Mutating an antibody against an HTH bat-type domain

The target is an HTH bat-type domain-containing protein from Nitrososphaerota, possibly a single domain of it: MVTEKDESTLLLTFLHNMGYVDEERAVEVGELSAALDLDTERVEEILRRLESDGYVARTRQRGGMVSFYLTGKGVIRVCSIYT

The starting binder is an antibody Fv: VH: EVQLVESGGGLVQPGGSLRLSCAASGFFSYFDQIHWVRQAPGKGLEWVAYIRPSSGRTSYADSVKGRFTISADTSKNTAYLQMNSLRAEDTAVYYCARLNIYLLVLGEPGPDYWGQGTLVTVSS VL: DIQMTQSPSSLSASVGDRVTITCRASQSFDFLLAWYQQKPGKAPKLLIYSASNLESGVPSRFSGSRSGTDFTLTISSLQPEDFATYYCQQGYYNTPWTFGQGTKVEIK

Folding the sequences together gives this model.
């Protein structure tokens, strides 16, 4: 069975592989929902936990929309999963 | 290697209904999507709909919304396209295709398995 | 929705020729564009994914590239088995999927 951890790993991997790794390269929840095929509420739940653990951070993009990117700690986390 | 086989095509009158099947040779994974793409005779490819069998999430092209319903039975490794209120412009070969979201995120190839197609003809 | 304009709609070429097919997107998007080959009576076959990556088992004479919203499929030395129709596709992890209208390649 796929667990919450598997979805969190997928989200982190997406941020890393698509280059969403700083405030200038960040992604909105709606795009994450579409790309990962997950409900917006589920994506927000995963992001809240990853942000609490220091793996992702939020920023406000042009137009006022909140976006997320992978932190340095998040990059290390992704690399440790795949090494 | 997963194979997909479409079935259920045939001749139907305008206003009629058909149900297409897309049978997979293996289990649907949690991250699989099944898409339907159609091709009218002598024309190009047109995306129709998708389902994610694990969650039941779906989306439809505007041209078929309200008339077509996609569903899946994971115990039979099969997706279905219920086509109602059929029109002449729905005449096409219907293909199903699989996309695994997890593999896509890892940088693997996109839609990686396509069926051979099933012909639907809507004619008086 | 992003519209894909594919050109040319058809071409004739000789074995050994370099063939170039172009898709133009109506607006910018991520690099997730695919190229397919389709032979009469067959399902589309994936050739190129993510604009420039060759699918396993596809001959190295096929290549893909991107310049802005223009995407190019190139066959460096056309072979008899390359007689087919070619399609580009965008949006394959984001619906709706949109396809170019196709390019029919005929061998003289």
């Amino acid at each position: 069975m796929v667990t919450e951890k598997d979805e969190s790993t997928l989200l982190l991997t997406f941020l890393h592989n698509m280059g969403y790794v700083d405030e200038e390269r960040a992604v909105e929840v709606g795009e994450l929902s579409a790309a990962l095929d997950l409900d917006t509420e589920r994506v927000e739940e995963i992001l809240r936990r990853l942000e609490s653990d220091g793996y992702v951070a939020r920023t406000r993009q042009r137009g006022g929309m909140v976006s997320f990117y992978l932190t340095g700690k998040g990059v290390i986390r992704v690399c440790s999963i795949y090494t | 290697e997963v194979q997909l086989v479409e079935s259920g095509g045939g001749l139907v009158q305008p206003g009629g209904s058909l149900r297409l099947s897309c049978a997979a040779s293996g289990f649907f994974s949690y991250f699989d999507q099944i898409h339907w793409v159609r091709q009218a005779p002598g024309k190009g490819l047109e995306w129709v709909a998708y389902i994610r069998p694990s969650s039941g999430r779906t989306s439809y092209a505007d041209s078929v919304k309200g008339r077509f319903t996609i569903s899946a039975d994971t115990s039979k490794n099969t997706a279905y396209l219920q086509m109602n209120s059929l029109r002449a412009e729905d005449t096409a070969v219907y293909y199903c295709a699989r996309l695994n979201i997890y593999l896509l995120v890892l940088g693997e190839p996109g839609p990686d398995y396509w069926g051979q197609g099933t012909l639907v003809t809507v004619s008086s | 929705d992003i519209q894909m304009t594919q050109s040319p709609s058809s071409l004739s070429a000789s074995v050994g020729d370099r063939v170039t097919i172009t898709c133009r997107a109506s607006q910018s998007f991520d690099f997730l564009l695919a190229w397919y080959q389709q032979k009469p009576g067959k399902a589309p076959k994936l050739l190129i994914y993510s604009a420039s990556n060759l699918e396993s088992g596809v001959p190295s004479r096929f290549s893909g590239s991107r310049s802005g919203t223009d995407f190019t499929l190139t066959i460096s030395s056309l072979q008899p088995e390359d007689f087919a129709t070619y399609y580009c596709q965008q949006g394959y992890y984001n619906t709706p999927w949109t396809f170019g209208q196709g390019t029919k390649v005929e061998i003289k």

The site combines a largely helical surface, including hydrophobic Leu10, Phe14 and Leu36, with a loop bearing acidic Asp37 and Asp39. Antibody residues are marked HC (heavy chain) or LC (light chain), and unmarked residues belong to the target. Numbering is sequential along each chain.

All structures and outcomes here are computed predictions about the interface, not measurements. Each design is compared with the baseline, the best design so far, and its mutations carry forward only if it becomes the new baseline.

Problem 1. Predict the consequence of HC Phe31Leu with HC Leu106Ile for target engagement.

Solution. Probably much weaker engagement. In the baseline, HC Phe31 rests against Val2 and Leu10, and HC Leu106 against Tyr82. The mutant cannot be placed reliably on the target. Both swaps stay hydrophobic, suggesting that shape matters, but neither can be blamed alone.

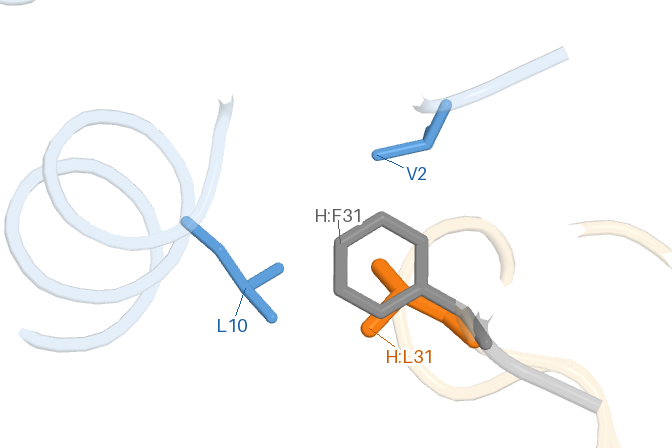
HC Phe31Leu near Val2 and Leu10, with the old side chain gray, the new one orange and target residues blue. Dashes in these pictures mark polar contacts in a single prediction; the discussion ignores those that don't recur across predictions.

Problem 2. Give a verdict on HC Tyr102Leu: tighter, looser or the same predicted binding?

Solution. Looser, as modelled. The tyrosine lies against Leu10, which the leucine only grazes. A new hydrogen bond from LC Tyr93 to Glu31 apparently cannot make up for the ring's lost reach.

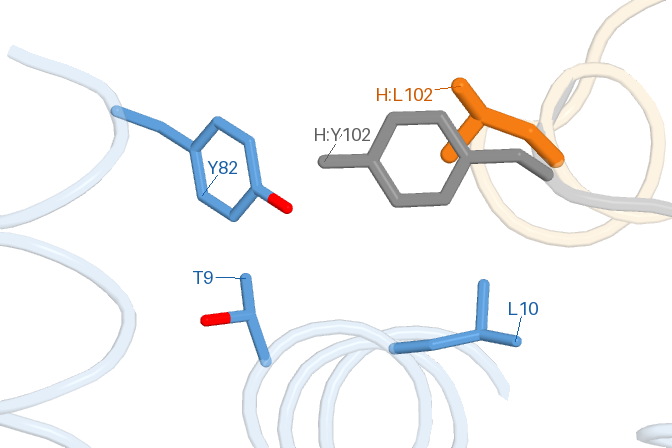
HC Tyr102Leu beside Thr9, Leu10 and Tyr82.

Problem 3. Should HC Tyr102Leu with HC Gly107Lys go into the affinity-maturation round?

Solution. No; the pair is predicted to undermine binding severely. The ring against Leu10 is removed again, while HC Gly107 has no stable contact to lose. No dependable complex emerges, so contacts cannot explain why the pair fares worse than the leucine alone.

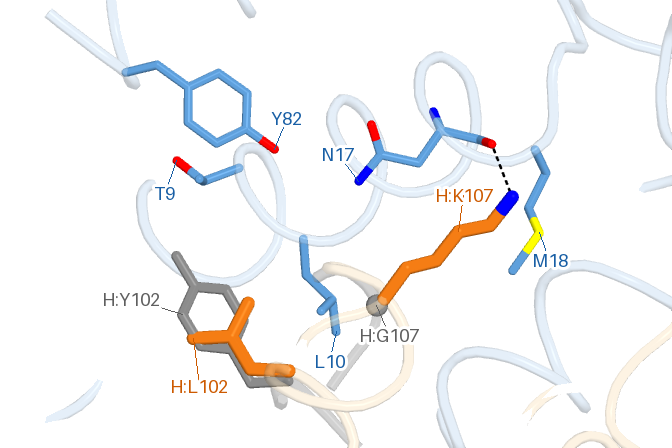
HC Tyr102Leu and HC Gly107Lys with Leu10, Asn17, Met18 and Tyr82.

Problem 4. Is the computed effect of HC Tyr30Arg with HC Gln33Arg on affinity positive, negative or null?

Solution. Strongly negative in the prediction, which leaves the binding mode uncertain. In the baseline, HC Tyr30 touches Val2 and hydrogen-bonds to Glu7, and HC Gln33 hydrogen-bonds to Asp37. Arginines might seem suited to these acidic partners, but opposite charge is apparently not enough.

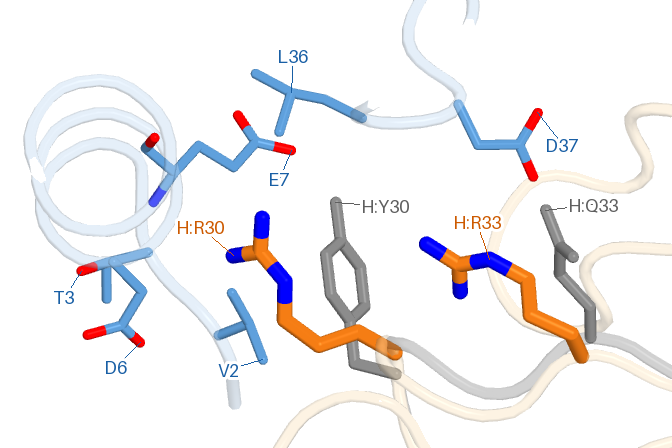
HC Tyr30Arg and HC Gln33Arg in superimposed designs, near Val2, Glu7 and Asp37.

Problem 5. HC Tyr102Leu with HC Leu103Phe: keep or toss?

Solution. Toss; predicted binding worsens greatly, and no reliable arrangement is found. HC Leu103 has no lasting target contact in the baseline, so a ring there may be poorly placed to replace the one that HC Tyr102 sets against Leu10.

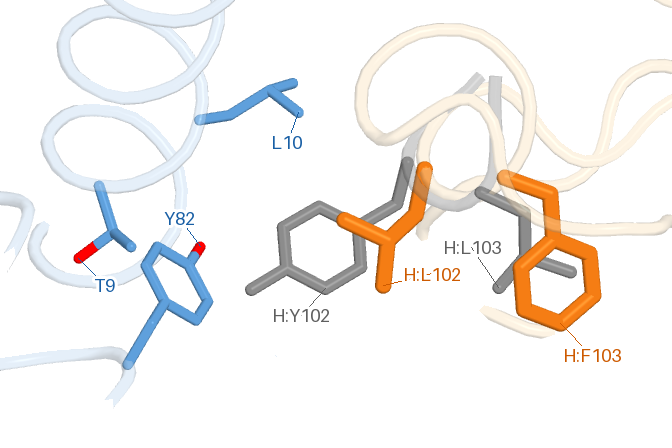
HC Tyr102Leu and HC Leu103Phe with Thr9, Leu10 and Tyr82.

Problem 6. Is complex formation favoured or disfavoured by HC Tyr30Glu with LC Asp30Ser?

Solution. Disfavoured, as computed. HC Glu30 touches Met1 and Val2 and hydrogen-bonds to their backbone, but loses the tyrosine's hold on Glu7, perhaps through charge repulsion. LC Ser30 removes a negative charge near Glu31 and makes no stable contact. Any benefit from that is outweighed in this pair.

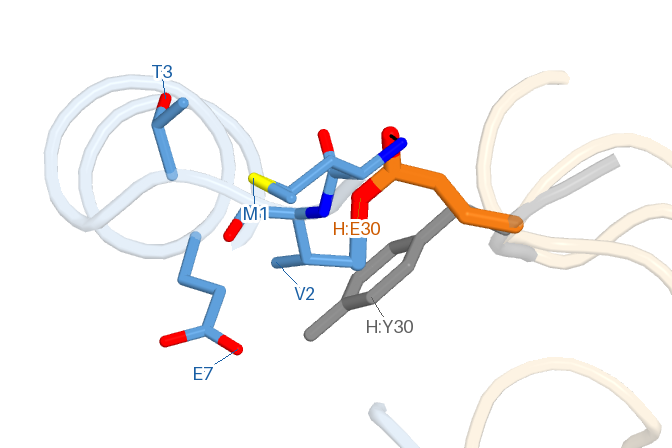
HC Tyr30Glu with Met1, Val2, Thr3 and Glu7.

Problem 7. Predict the consequence of HC Tyr50Trp with HC Val105Ala for target engagement.

Solution. Probably far weaker engagement, with no trustworthy structure for the mutant. HC Tyr50 hydrogen-bonds to Asp37, while HC Val105 nestles among Leu10, Thr13 and Phe14. Tryptophan lacks the hydroxyl and alanine fills less space, so either could be responsible.

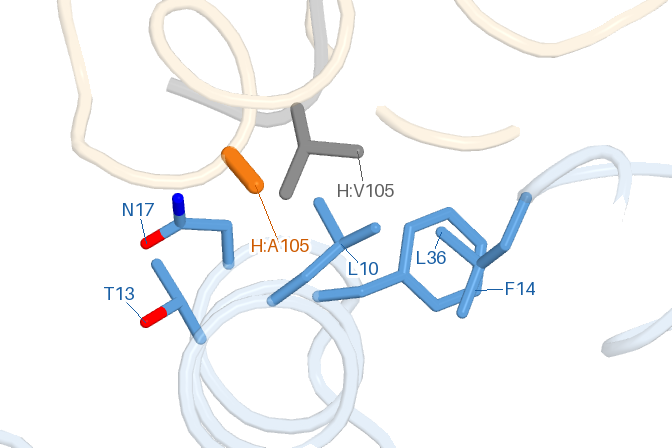
HC Val105Ala among Leu10, Thr13, Phe14, Asn17 and Leu36.

Problem 8. Give a verdict on HC Tyr30Trp: tighter, looser or the same predicted binding?

Solution. Much looser, by prediction. This mutation alone leaves the antibody without a convincing placement. Aromatic character is therefore insufficient: the fit against Val2 and Glu7 probably depends on tyrosine's size, its hydrogen bond to Glu7, or both.

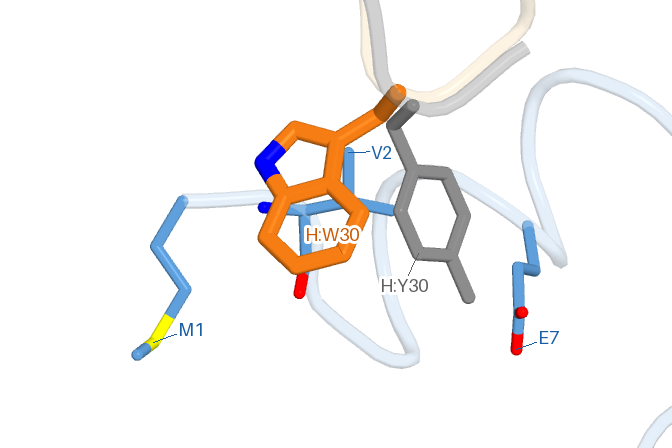
HC Tyr30Trp beside Met1, Val2 and Glu7.

Problem 9. Should HC Tyr50Val with HC Val105Leu go into the affinity-maturation round?

Solution. No; modelled binding suffers badly. A valine side chain cannot reproduce the hydrogen bond from HC Tyr50 to Asp37, and HC Leu105 may crowd Leu10, Thr13 and Phe14. The mutant complex is too uncertain to confirm either idea.

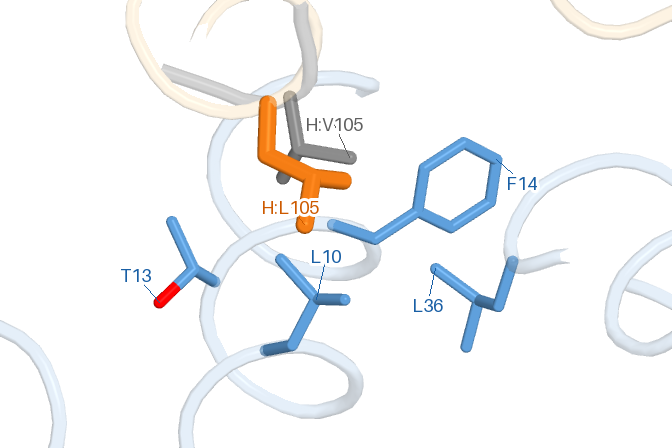
HC Val105Leu in superimposed designs, with Leu10, Thr13, Phe14 and Leu36.

Problem 10. Is the computed effect of HC Arg57Gly with HC Val105Ile on affinity positive, negative or null?

Solution. A large negative effect is predicted, and the new contacts cannot be assigned. HC Arg57 forms salt bridges with Asp37 and Asp39 and leans on Leu38. Glycine removes that side chain entirely, a plausible cost, although the added bulk of HC Ile105 may contribute.

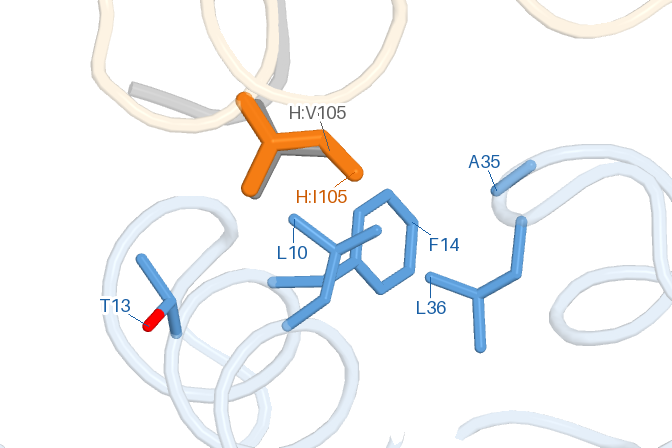
HC Val105Ile among Leu10, Thr13, Phe14, Ala35 and Leu36.

Problem 11. HC Gln33Arg with HC Leu104Ala: keep or toss?

Solution. Toss; expected binding falls sharply. As in the earlier design containing HC Gln33Arg, no clear binding mode remains. Arginine may be too long to replace the glutamine's hydrogen bond to Asp37. However, HC Leu104, despite lacking a stable target contact, could support its own loop.

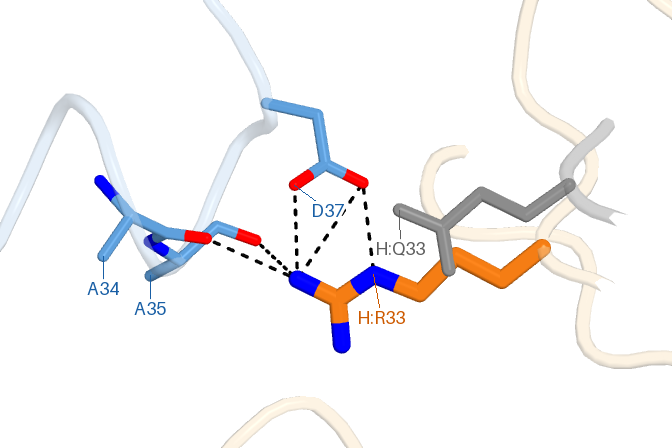
HC Gln33Arg near Ala34, Ala35 and Asp37.

Problem 12. Is complex formation favoured or disfavoured by HC Arg57Lys with LC Tyr93Thr?

Solution. Neither; predicted formation is about the same, so the baseline stays. HC Lys57 keeps the salt bridge to Asp37 but gives up Leu38 and Asp39. LC Thr93 trades the tyrosine's packing against Phe14 and Ala35 for hydrogen bonds to the backbone of Ala34 and Ala35. Gains and losses may cancel.

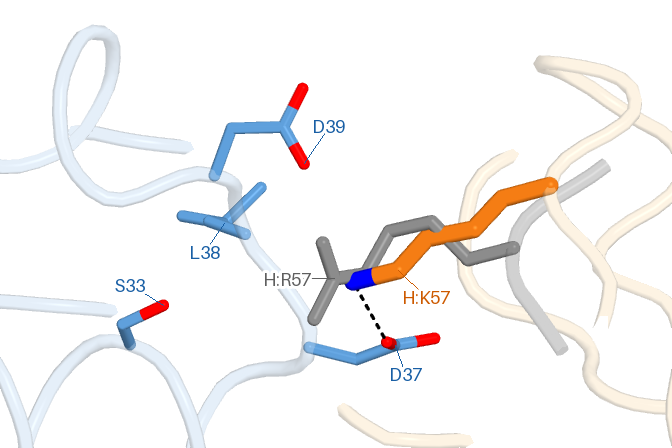
HC Arg57Lys with Ser33, Asp37, Leu38 and Asp39.

Problem 13. Predict the consequence of LC Asn94Pro for target engagement.

Solution. Probably stronger engagement, and this design becomes the baseline. The asparagine only brushes Ala34, whereas proline sits against Ala34 and Asp37. Nearby, LC Tyr92 gains contact with Ala35, and LC Asp30 no longer lies close to the like-charged Glu31. Proline restricts the backbone and may hold the third LC binding loop in a helpful shape.

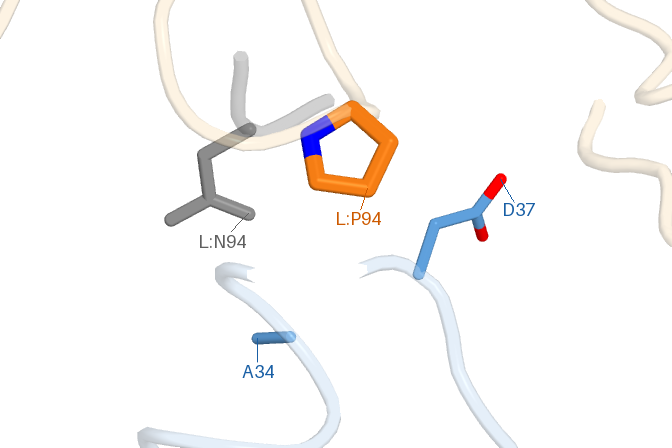
LC Asn94Pro in superimposed designs, beside Ala34 and Asp37.

Problem 14. Give a verdict on HC Phe31Asn: tighter, looser or the same predicted binding?

Solution. Looser, as computed. In this baseline the phenylalanine covers Val2, Asp6 and Leu10. Asparagine exchanges these for a hydrogen bond to the Glu4 backbone, and HC Tyr30 shifts from Val2 to Glu4 and Lys5. The new contacts seem a poor trade for buried hydrophobic surface.

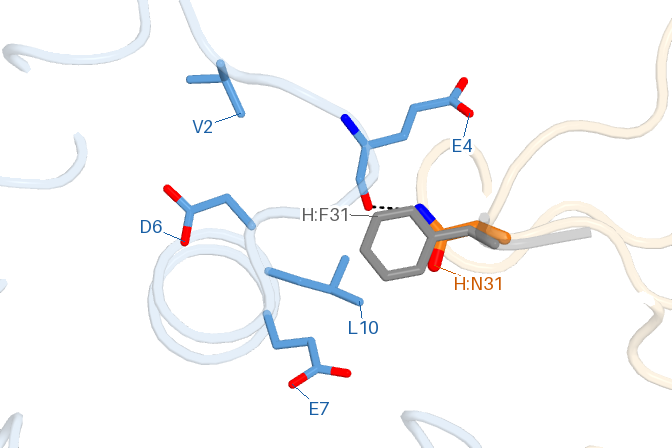
HC Phe31Asn with Val2, Glu4, Asp6, Glu7 and Leu10.

Problem 15. Should HC Phe31Trp with HC Arg52Asn go into the affinity-maturation round?

Solution. Yes; the pair is predicted to boost binding, and both join the baseline. HC Trp31 retains Val2 and Leu10 and, leaving Asp6, reaches Glu7 and Leu38. HC Asn52 hydrogen-bonds to Asp37, whose backbone is the arginine's partner. The larger ring may help by bridging helix and loop, but the credit cannot be divided.

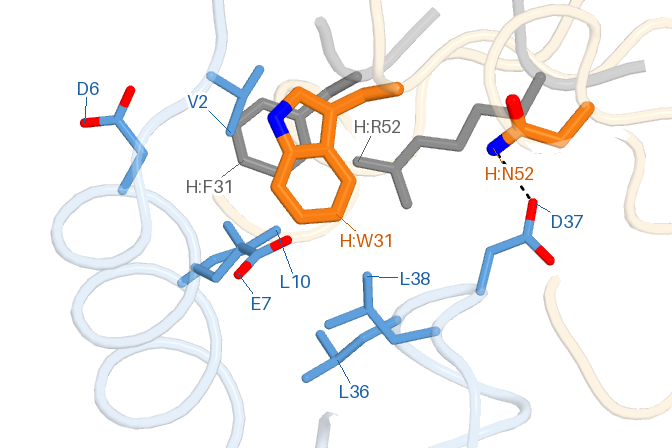
HC Phe31Trp and HC Arg52Asn with Val2, Glu7, Leu10, Asp37 and Leu38.

Problem 16. Is the computed effect of HC Tyr102Ile with LC Asp30Ser on affinity positive, negative or null?

Solution. Strongly negative, as modelled. HC Ile102 scarcely reaches Leu10, echoing the leucine tried there. LC position 30 merely swaps a glancing contact with Tyr20 for one with Met18. Packing is also lost between HC Gln33 and Asp37 and between LC Tyr92 and Ala35. The missing ring is a likely cause, though the serine is never tested alone.

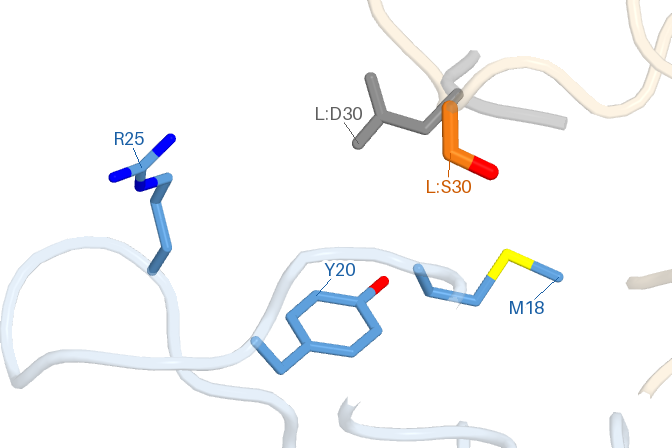
LC Asp30Ser near Met18, Tyr20 and Arg25.

Problem 17. HC Gly107Lys with HC Asp112Leu: keep or toss?

Solution. Keep; predicted binding improves, and both enter the baseline. Unlike the glycine, HC Lys107 lies against Asn17 and hydrogen-bonds to its backbone. HC position 112 has no stable target contact before or after, so any effect there is probably indirect. LC Phe31 now meets Phe14 and Ala35 in place of LC Tyr93 and LC Tyr92, and the latter hydrogen-bonds to Glu31. The same lysine appears in the unsuccessful third design, so its company seems to matter.

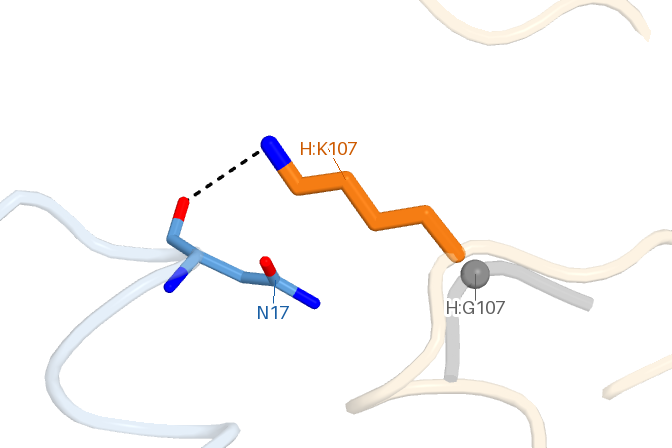
HC Gly107Lys beside Asn17.

Problem 18. Is complex formation favoured or disfavoured by HC Val105Asn?

Solution. Heavily disfavoured in the prediction. Asparagine keeps the contact with Leu10, and its backbone still hydrogen-bonds to Asn17, but it loses Thr13 and Phe14. The hydrogen bonds from HC Lys107 to Asn17 and LC Tyr92 to Glu31 also disappear. A polar amide appears ill suited to this mostly hydrophobic patch.

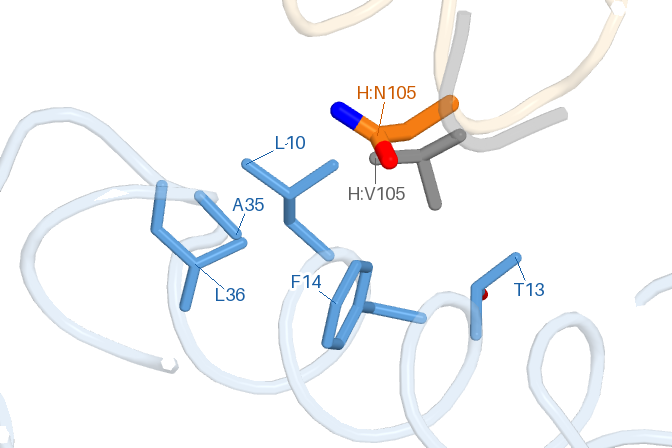
HC Val105Asn among Leu10, Thr13, Phe14, Ala35 and Leu36.

The best design overall comes from Problem 17 and is predicted to bind far better than the start. It carries HC Phe31Trp, HC Arg52Asn, HC Gly107Lys, HC Asp112Leu and LC Asn94Pro.

Its sequence is: VH: EVQLVESGGGLVQPGGSLRLSCAASGFFSYWDQIHWVRQAPGKGLEWVAYINPSSGRTSYADSVKGRFTISADTSKNTAYLQMNSLRAEDTAVYYCARLNIYLLVLKEPGPLYWGQGTLVTVSS VL: DIQMTQSPSSLSASVGDRVTITCRASQSFDFLLAWYQQKPGKAPKLLIYSASNLESGVPSRFSGSRSGTDFTLTISSLQPEDFATYYCQQGYYPTPWTFGQGTKVEIK

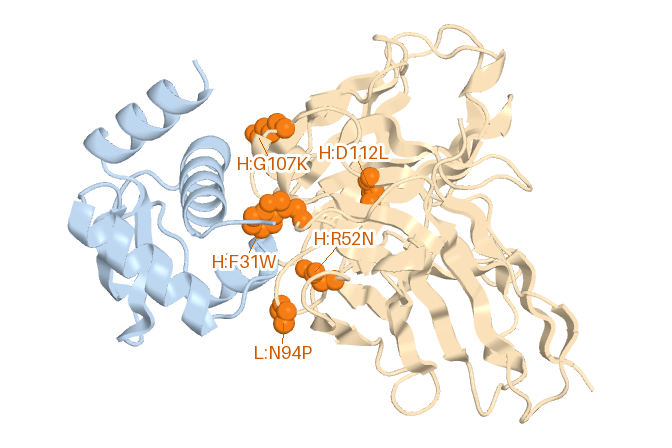
The whole final complex, with the target pale blue, the binder pale orange and side chains that differ from the start as orange spheres.

On the helical surface, the predictions favour closely fitted hydrophobic side chains. Leu10 is covered by a large aromatic at HC 31, tyrosine at HC 102 and valine at HC 105, which also meets Thr13 and Phe14. Tyrosine at HC 30 holds Val2 and Glu7. Around them, HC Ile101 meets Leu36, HC Leu106 meets Tyr82, and LC Phe29 and LC Phe31 cover Phe14.

At the acidic loop, they favour hydrogen-bonding partners for Asp37, namely HC Gln33, HC Tyr50 and HC Asn52, plus a positive charge at HC 57. Evidence for these, and for HC Lys107 beside Asn17, comes from paired mutations. Proline at LC 94 helps on its own, possibly through loop shape, since its direct contacts do not persist in the final complex.

The predictions argue most directly against asparagine at HC 31 or HC 105, leucine at HC 102 and tryptophan at HC 30. With less certainty, they also discourage charged residues at HC 30, arginine at HC 33, replacing HC Tyr50, removing the side chain at HC 57 and resizing HC Val105.